# A nanobody against a Tubby C-terminal domain protein: substitutions at the interface

## The starting design and how it sits

The target is a Tubby C-terminal domain-containing protein from Acereae, and the binder is a nanobody (VHH). Nothing here is measured: the structures are predicted, and the binding outcomes are computed from how those predicted interfaces score. Whether any of these designs binds in reality is unknown. Numbering is sequential along each chain.

Target sequence: MENPVWDDGIPMISVVGDNFCVPYGLEMVVKKKIHGFKKVHYDVYDTSGNLLLQVDGNVWKLQKKRVMRDPSGLPLLTMRCKSFKWKKEWTVSPGESPEENVLFKVEESNPLRLKTRLDVFLEDKKSDKKNHSDFHVNGRFNSLSFKVYRGKSAIAQVNHHYSWGSFCKGKENFRVKVHPEVDYSFIMALLVILDEVDN

Starting binder sequence: QVQLVESGGGLVQPGGSLRLSCVDSRSLSDAARMNWYRQAPGKERELVAALIVGFPTYYADSVKGRFTISRDNAKNTVYLQMRDLKPEDTAVYYCNLAYRGSYRDGPWGQGTQVTVSS

The two are predicted to dock like this:
Amino acid sequence: MENPVWDDGIPMISVVGDNFCVPYGLEMVVKKKIHGFKKVHYDVYDTSGNLLLQVDGNVWKLQKKRVMRDPSGLPLLTMRCKSFKWKKEWTVSPGESPEENVLFKVEESNPLRLKTRLDVFLEDKKSDKKNHSDFHVNGRFNSLSFKVYRGKSAIAQVNHHYSWGSFCKGKENFRVKVHPEVDYSFIMALLVILDEVDN
Amino acid sequence: QVQLVESGGGLVQPGGSLRLSCVDSRSLSDAARMNWYRQAPGKERELVAALIVGFPTYYADSVKGRFTISRDNAKNTVYLQMRDLKPEDTAVYYCNLAYRGSYRDGPWGQGTQVTVSS
Repeated sequence: MENPVWDDGIPMISVVGDNFCVPYGLEMVVKKKIHGFKKVHYDVYDTSGNLLLQVDGNVWKLQKKRVMRDPSGLPLLTMRCKSFKWKKEWTVSPGESPEENVLFKVEESNPLRLKTRLDVFLEDKKSDKKNHSDFHVNGRFNSLSFKVYRGKSAIAQVNHHYSWGSFCKGKENFRVKVHPEVDYSFIMALLVILDEVDN
Repeated sequence: QVQLVESGGGLVQPGGSLRLSCVDSRSLSDAARMNWYRQAPGKERELVAALIVGFPTYYADSVKGRFTISRDNAKNTVYLQMRDLKPEDTAVYYCNLAYRGSYRDGPWGQGTQVTVSS
């Protein structure tokens, strides 16, 4: 269709690092592959074909884990799923290290919120935000209907024009537009988690 | 503790030139993004130029064609070459560097004052 109308008032959103924020915005080309039994892989490119990120992990292990790396293979994030009573919670930490120094948590949303699928909570050591997420994700991965929000402002969304091409149909190859100065590694982590929650 | 030192500011007349420098104790070979910001009195800090490894160099529309960001890895120095300066360029200029493996904004220095007046 057309490019999203971005809200000019959105500040820099640097969750993982400033070096993942691009002042003119970014469109990620996401290619998902499943290799062998229960192994998943994502390659993420810019529209010029430069590799931006890679994500690896197992789909059905009891202790699900995904590791995001930069093009040189340096681990950037580890995403871990924990069963938390009646719902799943994902914790995201820097590097490939232990569960300490959590950057953010992601929870499946309250069923009373019909459109919202994920709530995202930044781990500030002095945060007292108990009832409201810092970000949320609406829509579904499998139908490519997802949008990422900060409050009412969309900060990333699928680009439907390219997702319906002959080789880019469905959830295995699609494009995501990211708002200027929004951390694209953070956005990709949310998409990996959304994919897990939807499947 | 601040490890960034900006320098090269001063008073110039309109149409003049200045070259700002930013020195950091860390090696620039590890830097992934190098920024110059400016802040005029009563205004918010704005991004003026950014060198981003793997991405096109960014310039704010107000300075495009007049300002050039560059780096010298041997001297661990980032530069902002400013030409055809205008009164609207009057501000404190700040350097800010993001390094590979960093998960937070880098520290801010004290900045360097640029004043353009006739």

In its predicted pose, the nanobody covers a target surface built mostly from the loop Met12 to Tyr24, with nearby strand residues and Glu181 and Tyr184.

From CDR1, binder Arg33 forms a salt bridge with target Glu181, hydrogen-bonds to the backbone of target Cys21, and lies against target Asn19 and Pro23. Its neighbor Ala32 also touches Asn19. From CDR2, binder Phe55 sits among target Val22, Leu26, Leu52 and Tyr184, while Ile52, Pro56 and Tyr58 cover target Pro23 and Tyr24. Framework residue Leu47 adds contact with Pro23.

From CDR3, binder Ala98 rests on target Asp18. Tyr103 reaches target Val16 and Pro94 and hydrogen-bonds to the backbone of Leu76 and Gly95. Binder Asp105 lies close to target Asp18, two like charges near each other.

This design is the first baseline. Each round below is compared with the baseline current at that point.

## Round 1: Arg33 to His, Tyr103 to Met, Arg104 to Gly

Together, these substitutions are predicted to impair binding severely, and the baseline stays. In the baseline, binder Arg33 pairs with target Glu181, Tyr103 lies against target Val16 and Pro94, and Arg104 only grazes Val16. The variant's placement is not predicted reliably, so its new contacts cannot be read. One likely factor is charge: His is smaller than Arg and mostly neutral, making it a weaker partner for Glu181.

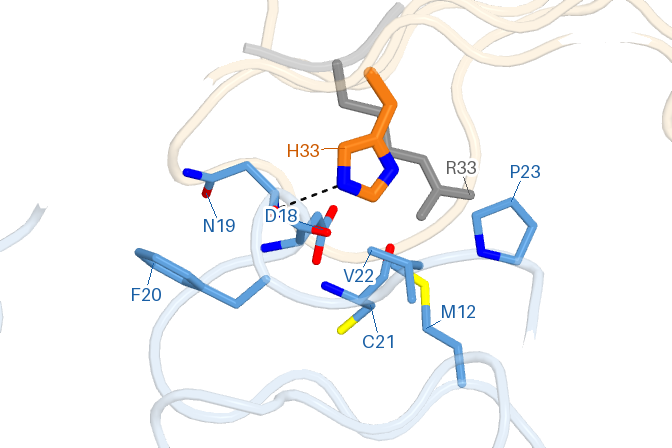
Close-up of Arg33 to His, with the old side chain in gray, the new one in orange and target residues, including Asn19, Cys21 and Pro23, in blue. Dashes in these pictures mark polar contacts in a single prediction; the description keeps to bonds found in a majority of the models.

## Round 2: Ala32 to His, Arg33 to Asn, Tyr103 to Leu, Asp105 to Lys

Predicted affinity falls by a large margin, so the baseline is unchanged. Lys105 would put a positive charge near target Asp18, where the baseline has a negative one, yet the combination still fares badly. The model offers no dependable pose for it. Asn33 cannot supply the charge that Arg33 offers target Glu181, which may outweigh any benefit at 105, though the four substitutions are not separated.

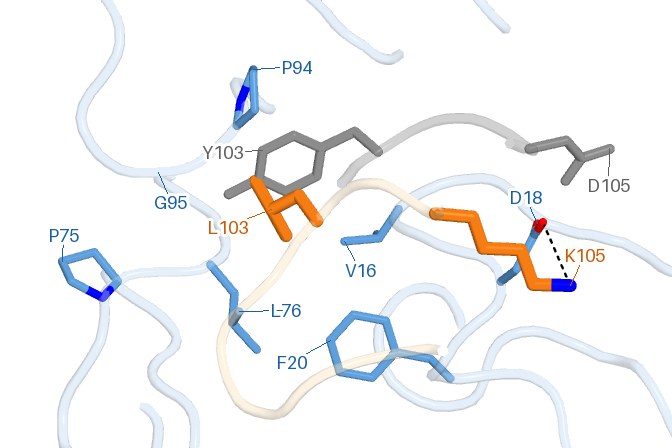
Close-up of Tyr103 to Leu and Asp105 to Lys, with target residues including Val16, Asp18, Leu76 and Pro94.

## Round 3: Ile52 to Leu, Pro56 to Lys, Asp105 to Leu

This set is predicted to impair binding strongly and is not carried forward. In the baseline, binder Ile52 touches target Pro23, and Pro56 lies against target Tyr24 while its backbone hydrogen-bonds to that residue. Asp105 is the like-charged neighbor of target Asp18, and removing its charge does not rescue the set. With the variant's position unresolved, the contacts do not show which substitution does the damage.

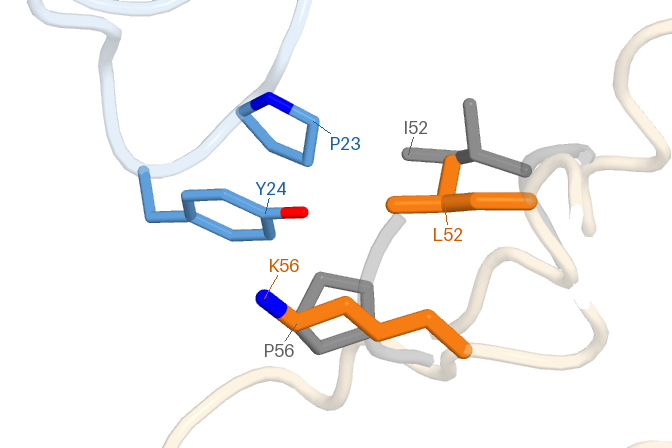
Close-up of Ile52 to Leu and Pro56 to Lys beside target Pro23 and Tyr24, with the variant laid onto the earlier design's pose.

## Round 4: Tyr99 to Leu, Asp105 to Asn

Predicted affinity falls, less drastically than in a collapse but plainly, and the baseline holds. Residue 99 brushes target Asn19 both before and after. Asn105 removes the like charge near target Asp18, and its backbone gains a hydrogen bond to that residue. On paper this looks favorable, so the listed contacts do not explain the loss.

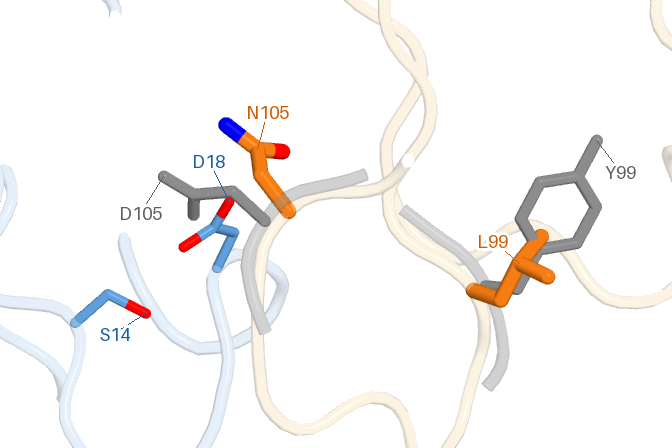
Close-up of Asp105 to Asn and Tyr99 to Leu, with target Ser14 and Asp18.

## Round 5: Arg33 to Lys, Gly106 to Asn

The pair is predicted to improve binding and becomes the new baseline. Lys33 keeps the salt bridge with target Glu181, the hydrogen bond to the backbone of Cys21 and the contact with Asn19, giving up only Pro23. Position 106 has no steady target contact in either version. Elsewhere, binder Ile52 gains target Val22. Retaining the positive charge probably makes Lys33 acceptable, but the gain cannot be assigned to either substitution.

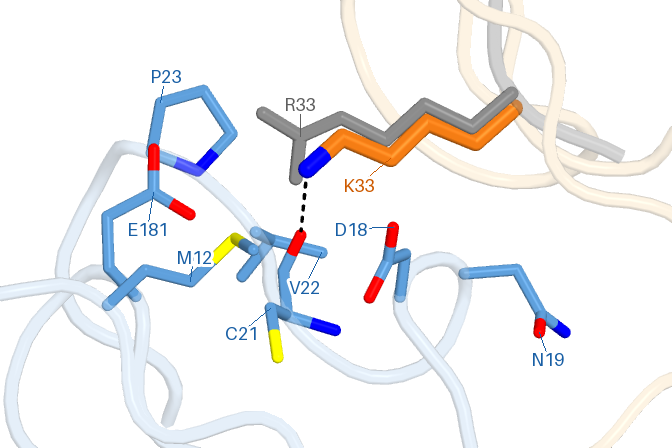
Close-up of Arg33 to Lys, with target residues including Asn19, Cys21 and Glu181.

## Round 6: Ala32 to Leu, Ala98 to His, Tyr103 to Val

Predicted affinity drops sharply, and the round 5 design remains the baseline. There, binder Ala98 rests on target Asp18 and Asn19, and Tyr103 lies against Val16, Leu76 and Pro94 while hydrogen-bonding to the backbone of Pro75, Leu76 and Gly95. No trustworthy pose emerges for the variant. Val103 has neither an aromatic ring nor a side chain able to hydrogen-bond, a plausible contributor to the fall.

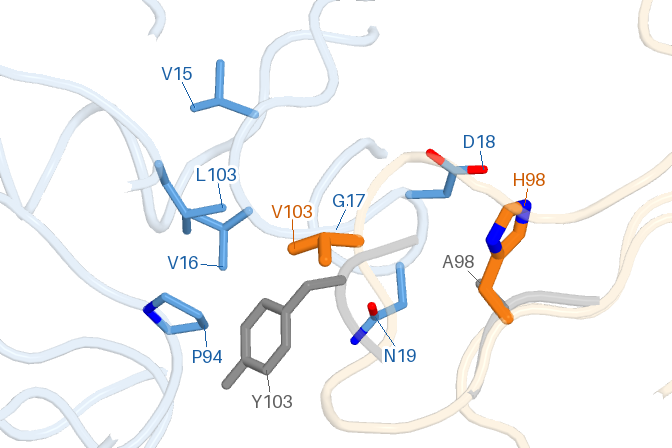
Close-up of Tyr103 to Val and Ala98 to His, with target residues including Val16, Asp18, Asn19 and Pro94, and the variant laid onto the earlier design's pose.

## Round 7: Ala32 to Leu, Lys33 to Arg, Thr57 to Pro, Ala98 to Ser

This combination is predicted to improve binding and replaces the baseline. Leu32 keeps the contact with target Asn19. Arg33 retains its bonds to target Glu181 and the Cys21 backbone, but now lies against Asp18 instead of Asn19. Ser98 stays on Asp18 and adds a hydrogen bond to it; residue 57 has no steady contact before or after.

There are costs in CDR2: binder Ile52 trades target Pro23 for Asn19, and Phe55 and Pro56 lose contacts with Tyr24. A small polar residue beside acidic Asp18 is a sensible match, though the gain belongs to the set.

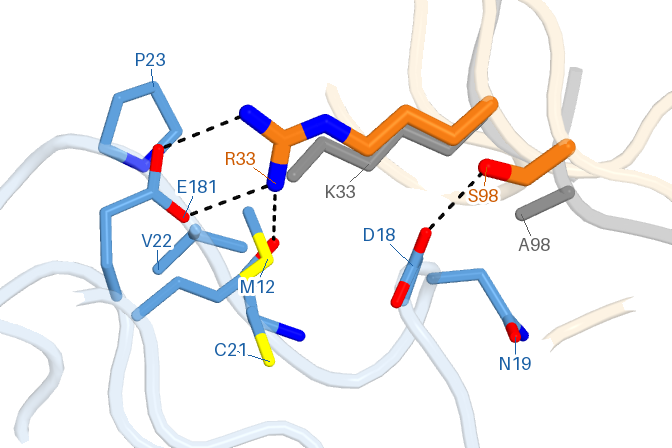
Close-up of Lys33 to Arg and Ala98 to Ser, with target residues including Asp18, Cys21 and Glu181.

## Round 8: Arg33 to Lys, Ser98 to Asn, Arg100 to Lys, Arg104 to Asn

These four substitutions are predicted to impair binding heavily, leaving the baseline in place. In that baseline, binder Arg100 lies against target Leu74 and Arg104 forms a salt bridge with target Asp124, alongside the Arg33 and Ser98 contacts described above. The variant has no reliably predicted pose. Lys keeps the positive charge at 33 and 100, and Asn98 is still polar, so the contacts do not identify the cause.

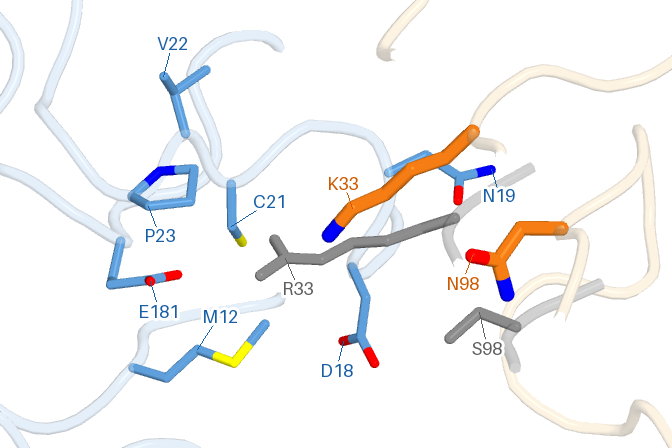
Close-up of Arg33 to Lys and Ser98 to Asn, with target residues including Asp18, Cys21 and Glu181.

## Round 9: Leu32 to Arg, Phe55 to Trp, Ser98 to Glu

Predicted affinity falls steeply, and nothing is carried forward. Before the change, binder Leu32 touches target Asn19, Phe55 sits against Val22, Leu52 and Tyr184, and Ser98 hydrogen-bonds to Asp18. How the variant would sit is left unsettled. Glu98 would bring a negative charge toward negatively charged Asp18, a likely source of repulsion, but the other two substitutions may matter as well.

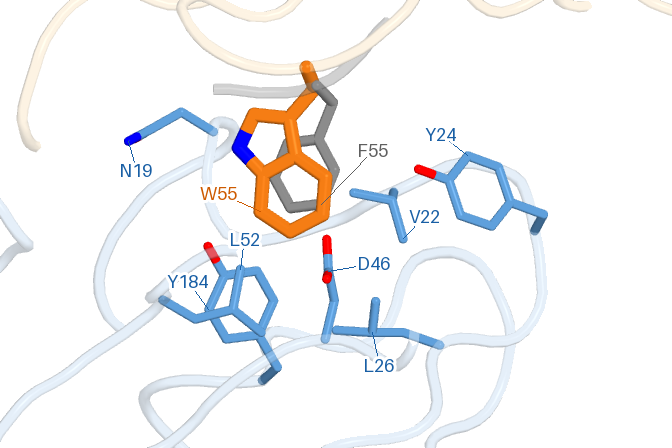
Close-up of Phe55 to Trp, with target residues including Val22, Leu52 and Tyr184, and the variant laid onto the earlier design's pose.

## Round 10: Ile52 to Tyr, Phe55 to Ala, Ser98 to Pro

The set is predicted to impair binding by a wide margin, so the baseline persists. Binder Ile52 there touches target Asn19 and Val22, next to the Phe55 contacts with Val22, Leu52 and Tyr184. The prediction gives no firm placement for the variant. Ala55 is far too small to replace the hydrophobic surface of Phe, which plausibly accounts for part of the loss.

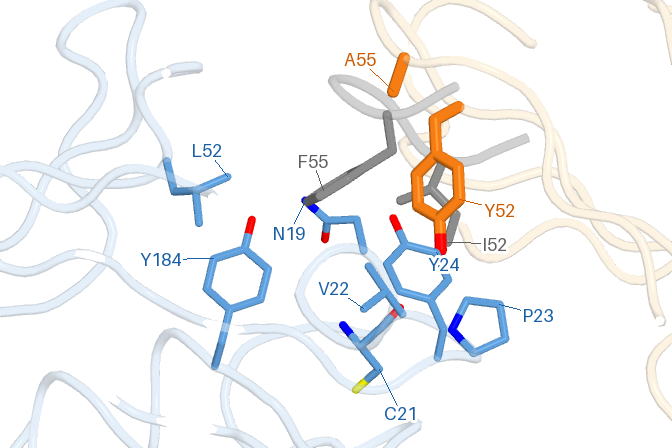
Close-up of Ile52 to Tyr and Phe55 to Ala, with target residues including Asn19, Val22, Leu52 and Tyr184, and the variant laid onto the earlier design's pose.

## Round 11: Phe55 to Val, Tyr103 to Leu

Predicted affinity again falls far, and the baseline is kept. Here the variant's contacts can be read. Val55 still meets target Val22 but loses Leu52 and Tyr184. Residue 103, which lightly touches target Val16, Gly17 and Asp18 as Tyr, grazes only Asp18 as Leu. Binder Arg33 also loses its contact with Asp18. The smaller, non-aromatic Val55 probably covers too little of the hydrophobic patch, although Leu103 may share the blame.

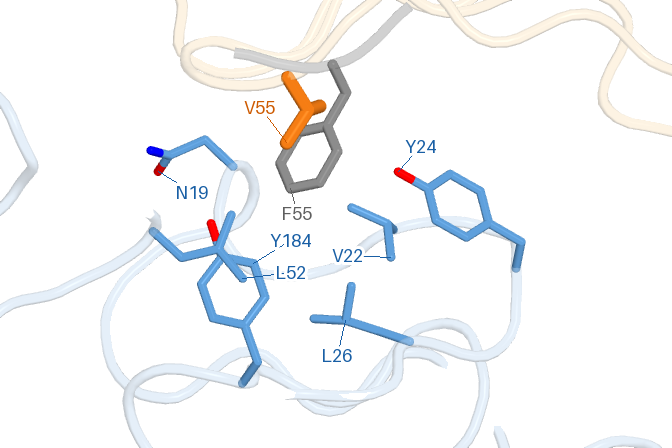
Close-up of Phe55 to Val, with target residues including Val22, Leu52 and Tyr184.

## Round 12: Tyr58 to Glu, Ser98 to Thr

This pair is predicted to impair binding greatly and is dropped. Binder Tyr58 lies against target Pro23 and Tyr24 in the baseline, while Ser98 hydrogen-bonds to Asp18. The variant's pose is too uncertain to interpret. Glu58 replaces an aromatic ring with a charged side chain beside Pro23 and Tyr24, a poor match in principle; Thr98 is a milder change, but its effect is not isolated.

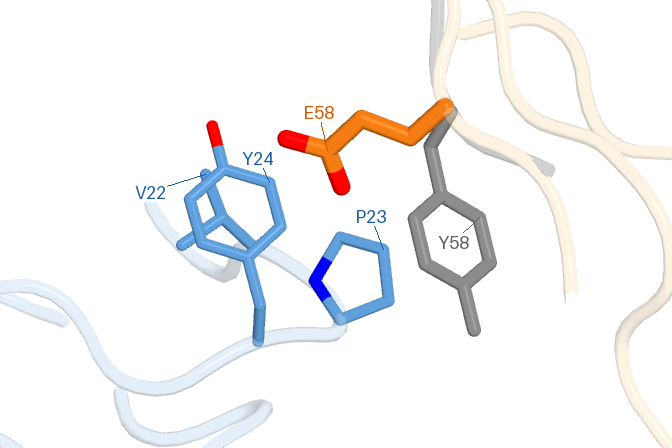
Close-up of Tyr58 to Glu, with target Val22, Pro23 and Tyr24 and the variant laid onto the earlier design's pose.

## Round 13: Leu28 to Ile, Ser102 to Glu, Arg104 to Gly

Binding is predicted to improve, and this design becomes the baseline. Residue 28 has no steady target contact in either form. Gly104 gives up the salt bridge with target Asp124, but its backbone hydrogen-bonds to Asp18. Glu102 also gains a backbone-to-backbone hydrogen bond with Asp18.

Binder Arg33 regains target Asn19, and Tyr103 now lies against Ser14 and Val15. Removing the bulky side chain at 104 may let the loop settle closer, but the substitutions are not tested apart.

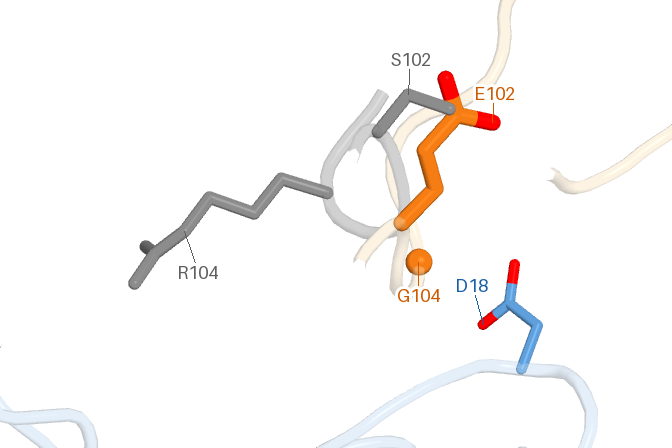
Close-up of Arg104 to Gly and Ser102 to Glu beside target Asp18, with the old binder laid onto the new pose.

## Round 14: Arg33 to Tyr, Gly101 to Val, Glu102 to Tyr, Gly104 to Tyr

Predicted affinity falls dramatically, and the round 13 design stays as the baseline. Its Arg33 holds target Glu181 and the Cys21 backbone, Gly101 barely meets Val16, and the backbones of Glu102 and Gly104 bond to Asp18. What becomes of these contacts is unclear, since the variant's pose is unreliable. Tyr33 has no positive charge for Glu181, one probable weakness among several changes.

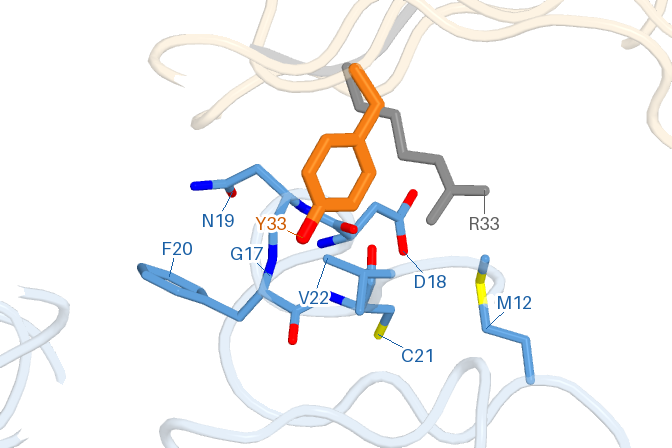
Close-up of Arg33 to Tyr, with target residues including Asp18, Asn19 and Cys21, and the variant laid onto the earlier design's pose.

## Round 15: Leu32 to Ala, Glu102 to Ser

The two substitutions are predicted to impair binding, plainly but not drastically, and the baseline stands. Ala32 still touches target Asn19. Ser102 has no steady contact, so the backbone hydrogen bond with Asp18 is gone. The pose shifts, and binder Tyr103 loses target Ser14 and Val15. Weaker anchoring of CDR3 fits the decline, while the smaller hydrophobic side chain at 32 may also contribute.

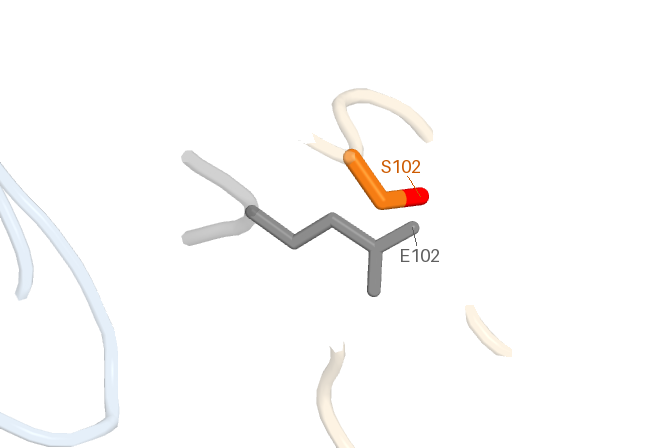
Close-up of Glu102 to Ser, where no target residue is near enough to be drawn.

## Round 16: Tyr58 to Asn, Ser98 to Arg, Tyr103 to Lys

Binding is predicted to be impaired severely, and the baseline is retained. Yet new polar contacts appear: Arg98 forms a salt bridge with target Asp18, and Lys103 hydrogen-bonds to the backbone of Val15. Asn58 touches target Pro23 and Tyr24. Meanwhile the pose shifts, and residue 103 loses target Ser14 and Leu103. Losing two aromatic rings may cost more than the added polar bonds return.

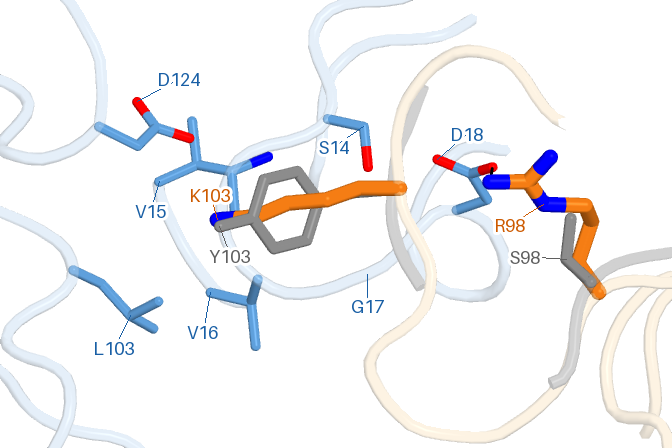
Close-up of Tyr103 to Lys and Ser98 to Arg, with target residues including Ser14, Val15, Asp18 and Leu103.

## The best design

The design from round 13 is the overall best, with predicted affinity far above that of the start. It carries Ile28, Leu32, Pro57, Ser98, Glu102, Gly104 and Asn106; position 33 is Arg again, after a spell as Lys.

Final binder sequence: QVQLVESGGGLVQPGGSLRLSCVDSRSISDALRMNWYRQAPGKERELVAALIVGFPPYYADSVKGRFTISRDNAKNTVYLQMRDLKPEDTAVYYCNLSYRGEYGDNPWGQGTQVTVSS

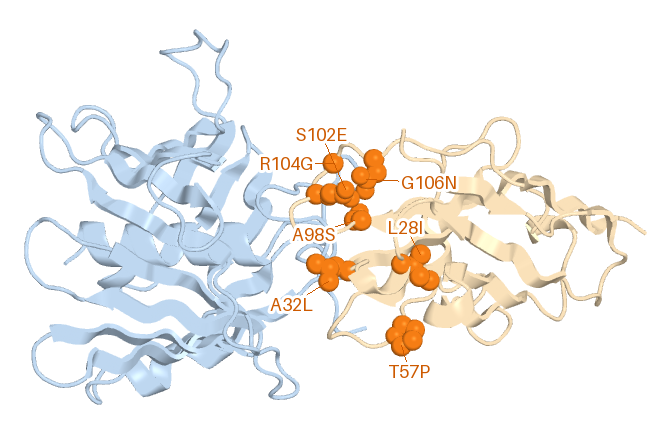
The whole final complex, with the target in pale blue, the binder in pale orange and the side chains that differ from the start as orange spheres.

## What this target wants from a binder

The predictions favor a positive charge at binder position 33, facing target Glu181. Arg is in the best design and Lys is accepted in one improving set, while His, Asn and Tyr appear only in sets that fall sharply.

They favor Phe at 55, against target Val22, Leu52 and Tyr184; Trp, Ala and Val all accompany large losses. Tyr is likewise favored at 58, near Pro23, and at 103, where no replacement tried belongs to an improving set. At 52, Ile is the safer choice over Leu or Tyr.

Near target Asp18, Ser98 suits the best design, whereas larger, charged or rigid replacements fare badly in company. Glu102 and Gly104 contribute through their backbones, so loop shape seems to matter there as much as side-chain chemistry. Leu32 appears in both improving and failing sets, so its own value remains open.

Two cautions follow. Relieving the like charge at Asp105 never coincides with a gain, and a new salt bridge does not guarantee one. Most substitutions were tested in groups, so these preferences are guides, not proven single-residue effects.